Side chain substitutions in a nanobody against the CARD domain of mouse CARD19

The surface covered by this nanobody was a mostly helical patch on the CARD domain of mouse caspase recruitment domain-containing protein 19. It joined a stretch near the start of the domain with one from its middle, and mixed hydrophobic, polar and charged side chains. All structures and binding outcomes described here were computed, not measured.

Target sequence: DRLVQDTPFLTGQGRLSEQQVDRIILQLNRYYPQILTNKEAEKFRNPKASLRVRLCDLLSHLQQRGERHCQEFYRALYIHAQPLHSHLPSRY

Starting nanobody: QLQLQESGPGLVKPSETLSLTCTVSGGSISLLRNLWGWIRQPPGKGLEWIGHIWVWGETEYNPSLENRVTISVDTSKNQFSLKLSSVTAADTAVYYCARSTLLNPRNYHRGQGTLVTVSS

A model of the two together, with the target as the first chain:
């Protein structure tokens, strides 16, 4: 499972910023194909929980949805955090 | 429904290693939001948190036990395990495997438990 391999890297301190996570969520919600419903996007953008908790919850959600959802996350990651995408543990 | 079942020897000799396995059924151990943990209850005492593990291998342990505890996960068997080294009579307890989440990491949903007695 690619997300299992990448999650500790992606959720590490200093890896993704609040802004990058927000941009990824908005892309998954507002662009074709719509991966996150409006309610899901609102949930994952809610600052009530820490960034790490929200990101883990988002990745777990995508994992449960299936391969297409995960692929669109990695596409969004490439667009909004290209340097991080290029250093993913799963790149091989 | 996801279910947790403890297995392992019920009797362990002092100074040896207590080894238990938790088998997860009705769902996948690989779910990223879950914490897979161990707790115990010595006779006549309250519950004591031992530690937990994420599927990628990150652990957190009770500081009072951390020098003797190893928790590991085996995704191919849908199992996670506990090893507690150098046991004494004080380690006699009912041991439970448990699941919690990042939002509520100390709110465990536990299995039925298994009694482990440390005795000569």
């Amino acid at each position: 499972d690619r997300l299992v391999q990448d999650t500790p890297f992606l959720t590490g301190q200093g890896r993704l910023s609040e802004q990058q996570v927000d941009r990824i969520i908005l892309q998954l919600n507002r662009y074709y194909p719509q991966i996150l419903t409006n309610k899901e996007a609102e949930k994952f953008r809610n600052p009530k929980a820490s960034l790490r908790v929200r990101l883990c919850d988002l990745l777990s959600h995508l994992q449960q949805r299936g391969e297409r959802h995960c692929q669109e996350f990695y596409r969004a990651l490439y667009i909004h955090a290209q340097p991080l995408h290029s250093h993913l543990p799963s790149r091989y | 429904q996801l279910q947790l079942q403890e297995s392992g020897p019920g009797l362990v000799k002092p100074s040896e290693t207590l080894s238990l396995t938790c088998t997860v059924s009705g769902g996948s151990i690989s779910l990223l939001r879950n914490l897979w943990g161990w707790i115990r209850q010595p006779p006549g005492k309250g519950l004591e948190w031992i530690g937990h593990i994420w599927v990628w291998g990150e652990t957190e342990y009770n500081p009072s036990l951390e020098n003797r505890v190893t928790i590991s996960v085996d995704t191919s068997k849908n199992q996670f395990s506990l090893k507690l080294s150098s046991v004494t009579a004080a380690d006699t307890a009912v041991y439970y495997c448990a699941r919690s989440t990042l939002l509520n990491p100390r709110n465990y949903h536990r299995g039925q438990g298994t009694l482990v007695t440390v005795s000569s």

Residues are numbered sequentially along each chain, not by an antibody scheme. In the nanobody's CDR1 loop, Ser30 and Leu32 made backbone hydrogen bonds to target Gln63, and Leu31 rested against target Gln64. Leu32 also lay among target Val4, Leu59, Ser60 and Gln63, while Arg33 engaged target Asp57, Ser60 and Gln64. In CDR2, Val55 met target Val4, Trp56 covered target Thr7 and Pro8, and Glu58 paired with target Arg52. Leu102 of CDR3 touched target Cys56. Each trial was built on, and compared with, the best design so far, called the baseline.

In trial 1, the L31N mutant looked like a large step backward in predicted binding. Leucine had leaned on target Gln64, but with asparagine the nanobody could not be placed reliably. A short polar amide was probably a poor replacement for that nonpolar contact.

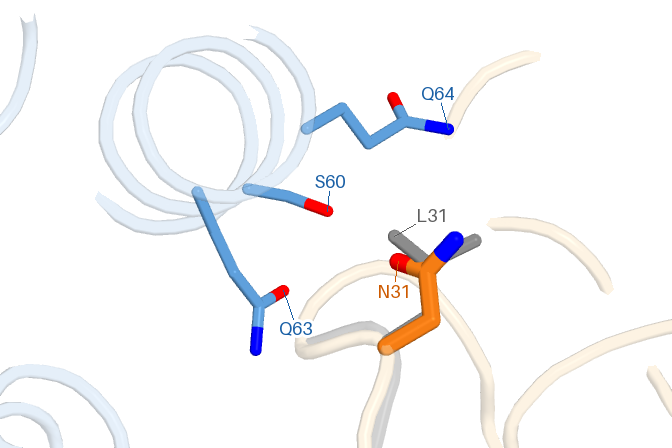
L31N laid onto the earlier pose near target Ser60, Gln63 and Gln64, with the old side chain gray, the new one orange and target residues blue. In every panel, a dashed line is a polar contact in that particular model; the text follows the consensus of the predictions, so the two can differ.

L31I, applied in trial 2, yielded a much tighter predicted binder and became the baseline. Where leucine had pressed against target Gln64, isoleucine only grazed target Ser60, Gln63 and Gln64, so its own contacts did not explain the gain.

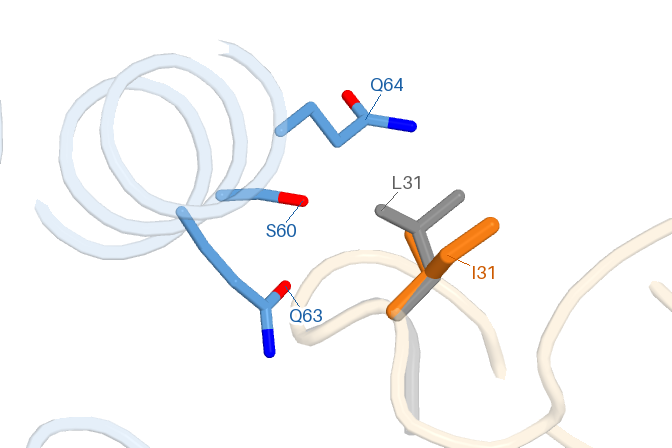
L31I beside target Ser60, Gln63 and Gln64.

With L32Y, R33Y and W56L in trial 3, the complex was expected to form far less readily. In the baseline, Leu32 had bridged the two target stretches, Arg33 had formed a salt bridge with target Asp57, and Trp56 had covered target Thr7, Pro8 and Cys56. The variant had no dependable binding mode, and this trial alone could not apportion the blame.

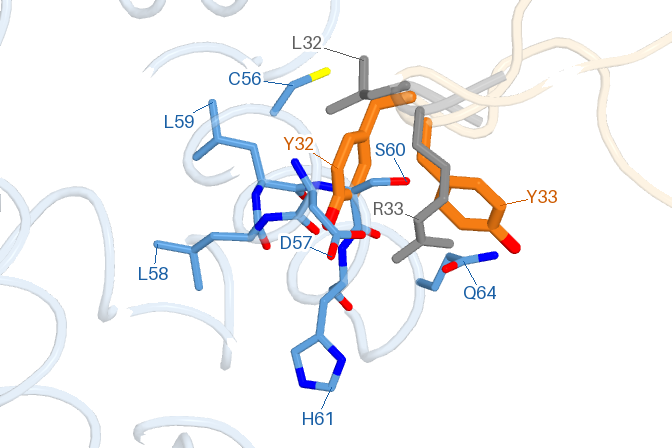
L32Y and R33Y laid onto the earlier pose, with target Cys56 through His61 and Gln64.

Per the model, binding after W56V in trial 4 moved sharply downward. Tryptophan had spread across target Thr7, Pro8 and Cys56, whereas valine left the nanobody's position uncertain. The small side chain presumably could not span that surface.

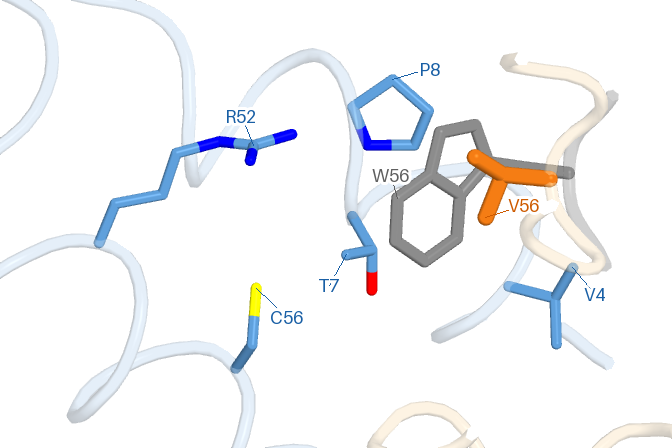
W56V with target Val4, Thr7, Pro8, Arg52 and Cys56.

Trial 5 combined I31T, V55I and L102Y, and the prediction looked like a major setback. Ile31 had brushed the target around Gln63, Val55 had met target Val4, and Leu102 had rested on target Val53 and Cys56. No trustworthy complex emerged. Added polarity or bulk may have been responsible, but none of these substitutions was tested alone.

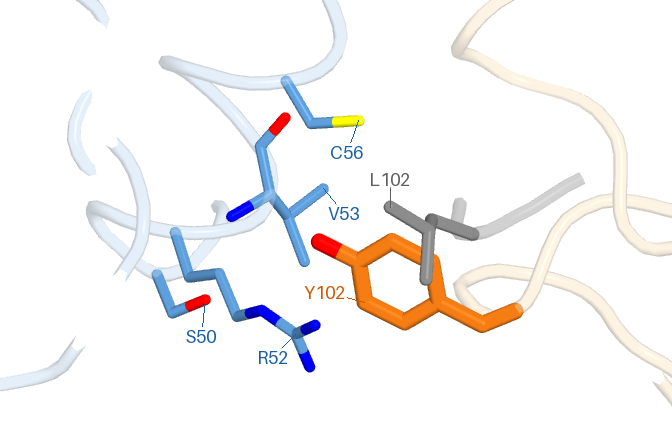
L102Y laid onto the earlier pose near target Ser50, Arg52, Val53 and Cys56.

E58D, in trial 6, yielded a looser predicted binder. Glutamate had formed a salt bridge with target Arg52, while aspartate held no lasting contact. Both carry a negative charge, so the loss likely came from aspartate being one methylene shorter.

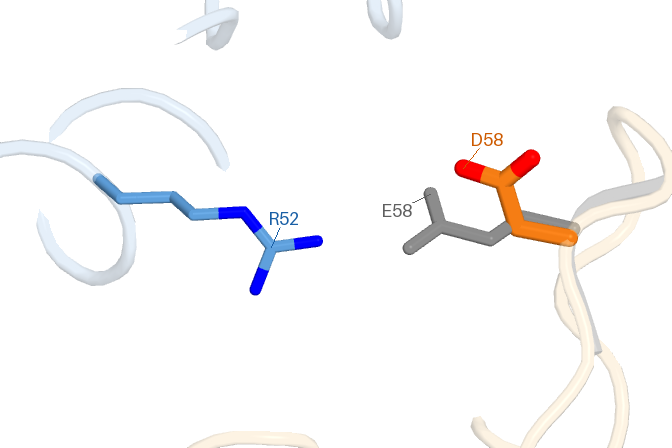
E58D beside target Arg52.

When the binder underwent W56F in trial 7, its complex was predicted to form much less readily. The packing against target Thr7, Pro8 and Cys56 gave way to an uncertain arrangement. Together with the valine result, this suggested that being hydrophobic or even aromatic was insufficient, and that the site suited tryptophan's larger indole ring.

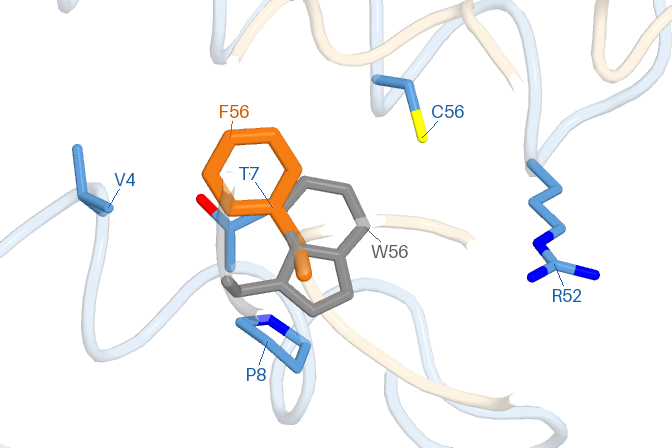
W56F with target Val4, Thr7, Pro8, Arg52 and Cys56.

Computed binding after S30Y, in trial 8, fell steeply. Serine had bonded to target Gln63 through the backbone, which tyrosine could in principle also do, yet the variant could not be docked with confidence. The contacts left the reason unclear.

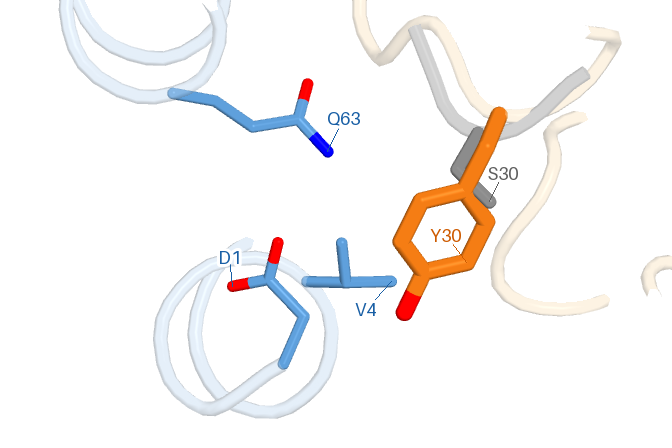
S30Y near target Asp1, Val4 and Gln63.

The L32F mutant of trial 9 looked far worse in the model. Baseline Leu32 nestled among target Leu3, Val4, Thr7, Leu59, Ser60 and Gln63, with backbone hydrogen bonds to the last two. Phenylalanine gave no convincing fit, perhaps because its rigid ring was too large for a pocket that suited leucine.

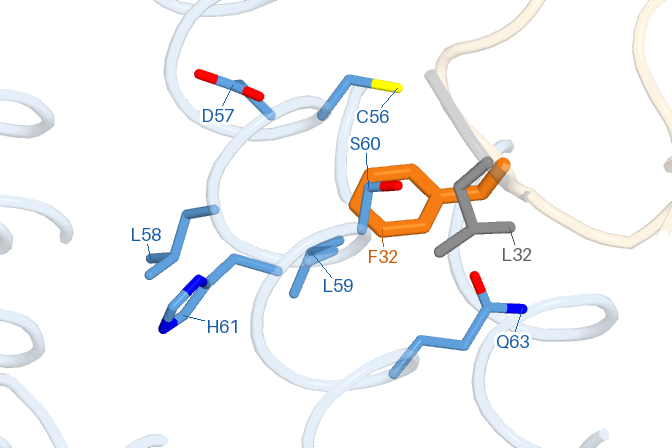
L32F laid onto the earlier pose, with target Cys56 through His61 and Gln63.

R33Y, applied alone in trial 10, yielded a much weaker predicted binder. Arginine had paired with target Asp57, lain against target Ser60 and hydrogen bonded to target Gln64. With tyrosine the binding geometry was unresolved, possibly because a broad ring could not lie so close to the helix.

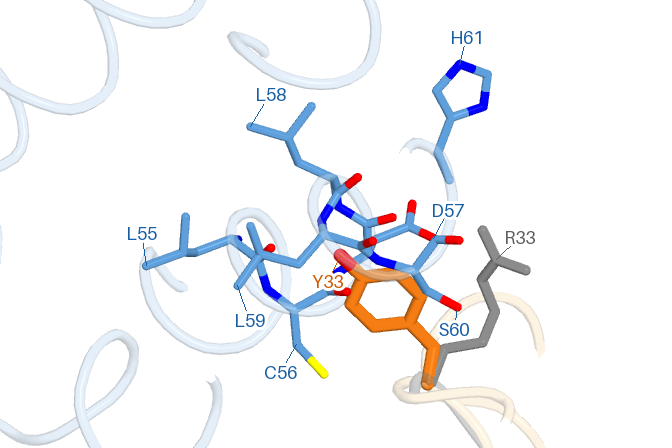
R33Y laid onto the earlier pose, with target Leu55 through His61.

With L32Y alone in trial 11, the complex was expected to form far less readily. Leucine's seat between the target helices was replaced by no reliable arrangement. As with phenylalanine, bulk was the likely difficulty, and the hydroxyl would also have needed a partner if buried.

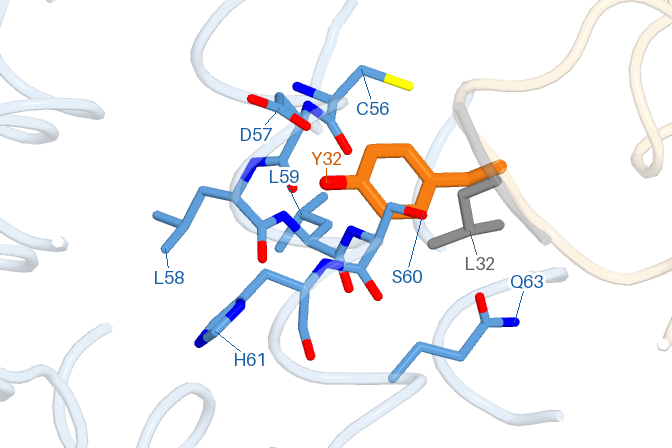
L32Y laid onto the earlier pose, with target Cys56 through His61 and Gln63.

Per the model, binding after L32Q in trial 12 dropped a long way, and the nanobody's placement became doubtful. Glutamine is nearer to leucine in size, which pointed to polarity as a separate problem: an amide is a poor neighbour for target Leu3, Val4 and Leu59.

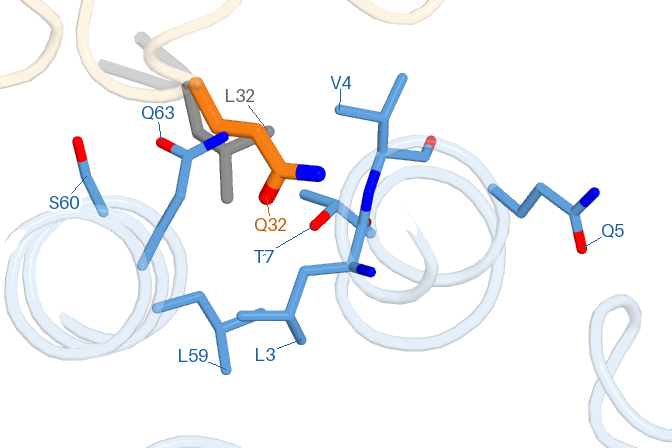
L32Q laid onto the earlier pose, with target residues including Leu3, Val4, Thr7 and Leu59.

Trial 13 brought together I31L, R33M and N34Y, which looked like a large loss in predicted binding. Leu31 only skimmed target Gln63 and Gln64. Met33 kept the backbone hydrogen bond to target Ser60 but none of arginine's other contacts, and position 34 had no stable partner before or after. Binder Leu32 also lost touch with target Leu3. Undoing the favorable L31I plausibly contributed, although the effects could not be separated.

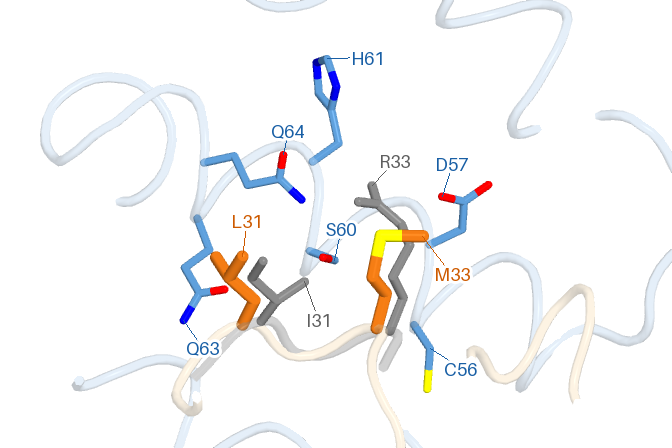
R33M and I31L near target Cys56, Asp57, Ser60, His61, Gln63 and Gln64.

I31R, in trial 14, yielded a far looser predicted binder. Isoleucine's light contacts with target Ser60, Gln63 and Gln64 gave way to a poorly defined complex. Taken with asparagine, arginine suggested that this position preferred a hydrophobic side chain despite its polar neighbours.

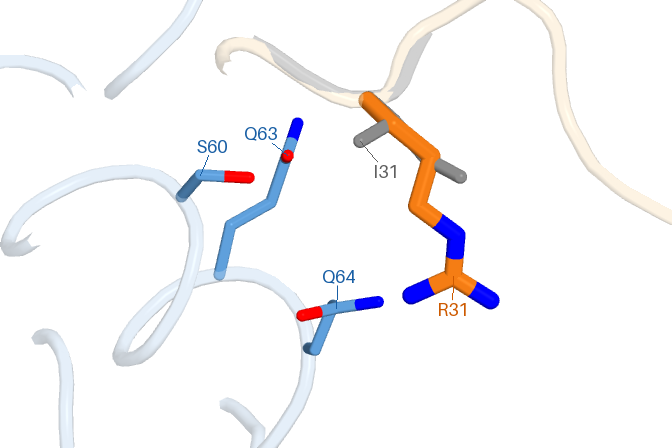
I31R beside target Ser60, Gln63 and Gln64.

When the binder underwent S30R, I31F and W54L in trial 15, its complex was predicted to form more readily, and all three entered the baseline. Arg30 kept the backbone bond to target Gln63 and added a salt bridge to target Asp1. Phe31 lay against target Gln63 and Gln64, which isoleucine had only grazed. In CDR2, Leu54 gave up tryptophan's faint contact with target Arg52. Either the charge pair or the fuller packing could have helped.

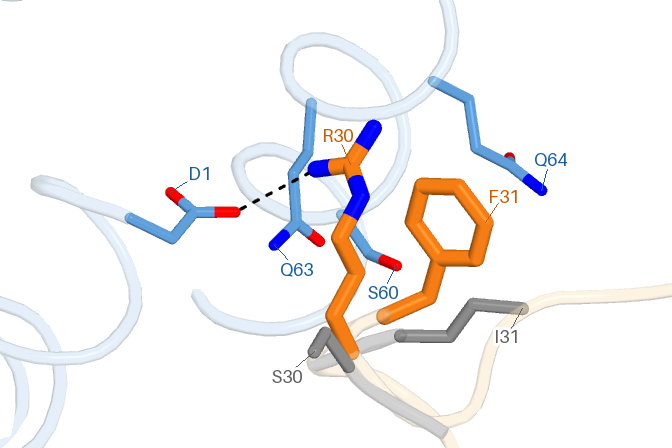
I31F and S30R with target Asp1, Ser60, Gln63 and Gln64.

Modelled binding after L32S, in trial 16, moved far downward. Leucine had still filled its pocket in the new baseline, and serine produced no credible complex. Being both small and polar, it probably left that hydrophobic space unfilled.

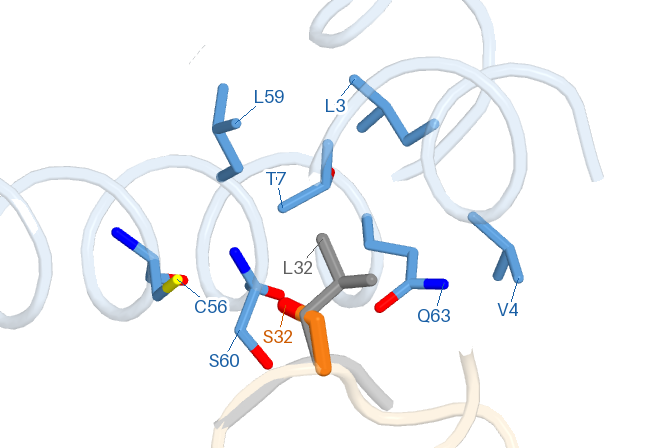
L32S laid onto the earlier pose, with target residues including Leu3, Val4, Leu59 and Gln63.

In trial 17, the R30S mutant looked like a big step backward in the prediction. The backbone bond to target Gln63 survived, but the salt bridge to target Asp1 vanished, and binder Arg33 lost a hydrogen bond to target Ser60. This reversal isolated Arg30 as important alongside Phe31 and Leu54, whose individual value remained unknown.

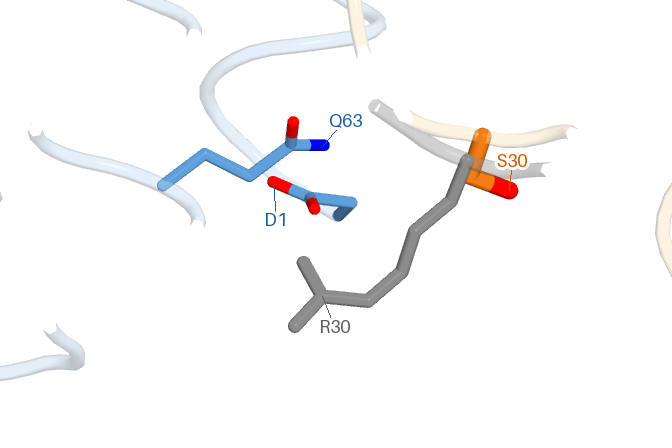
R30S near target Asp1 and Gln63.

R33I, applied in trial 18, yielded a tighter predicted binder and was carried forward. Isoleucine gave up the salt bridge to target Asp57 and hydrogen bonds including the one to target Gln64. It kept the backbone bond to target Ser60 and fitted against target Cys56, Asp57 and Ser60. Surface salt bridges must repay the cost of shedding water and ordering a long side chain, so compact nonpolar packing may have been worth more here.

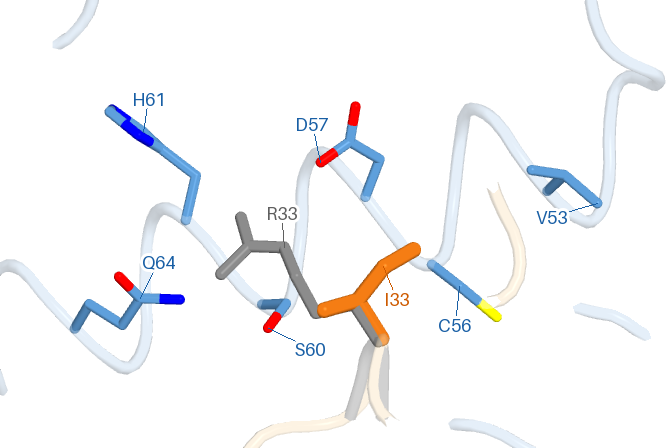
R33I with target Val53, Cys56, Asp57, Ser60, His61 and Gln64.

With I33V in trial 19, the complex was expected to form less readily. Valine retained the packing and backbone bond at target Ser60 but lost the contacts with target Cys56 and Asp57. Isoleucine's extra carbon apparently supplied that reach.

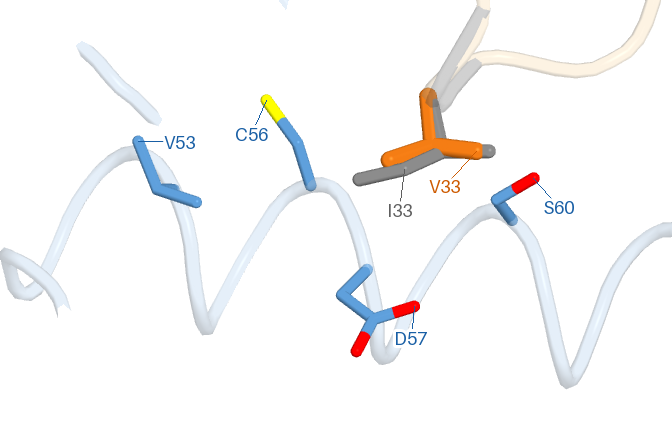
I33V with target Val53, Cys56, Asp57 and Ser60.

The best design overall was that of trial 18, which differed from the start by S30R, L31F, R33I and W54L. It was predicted to bind far better than the starting nanobody, with a confidently modelled interface.

Final nanobody: QLQLQESGPGLVKPSETLSLTCTVSGGSIRFLINLWGWIRQPPGKGLEWIGHILVWGETEYNPSLENRVTISVDTSKNQFSLKLSSVTAADTAVYYCARSTLLNPRNYHRGQGTLVTVSS

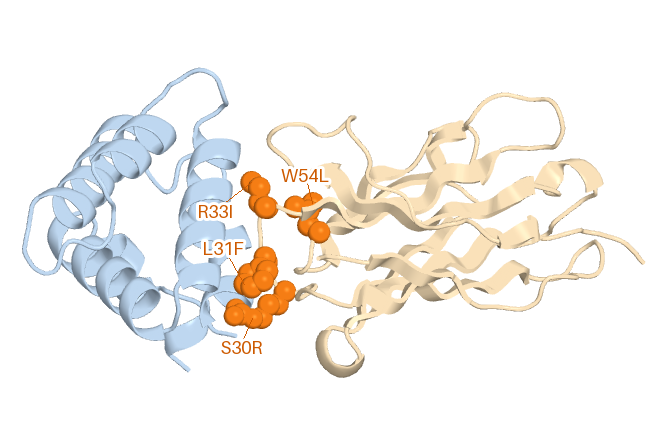
The whole final complex, with the target pale blue, the binder pale orange and side chains that differ from the start as orange spheres.

For this target, the predictions favored an interface centred on the binder's CDR1. Leu32 filled the pocket between the helices, where aromatic and polar replacements all fared badly. Around it, they favored arginine at position 30 to reach target Asp1, a hydrophobic residue such as isoleucine or phenylalanine at 31 beside target Gln63 and Gln64, and isoleucine at 33 against target Cys56, Asp57 and Ser60. In CDR2 they favored the full tryptophan ring at 56 over target Thr7 and Pro8, and glutamate's length at 58 for target Arg52. Binder Val55 on target Val4, and binder Leu102 and Leu103 around target Val53, completed the interface but were not tested individually. The choices to avoid, by these predictions, were tyrosine at 30 or 33, polar residues at 31 or 32, rings at 32, and shorter versions of Ile33, Trp56 or Glu58.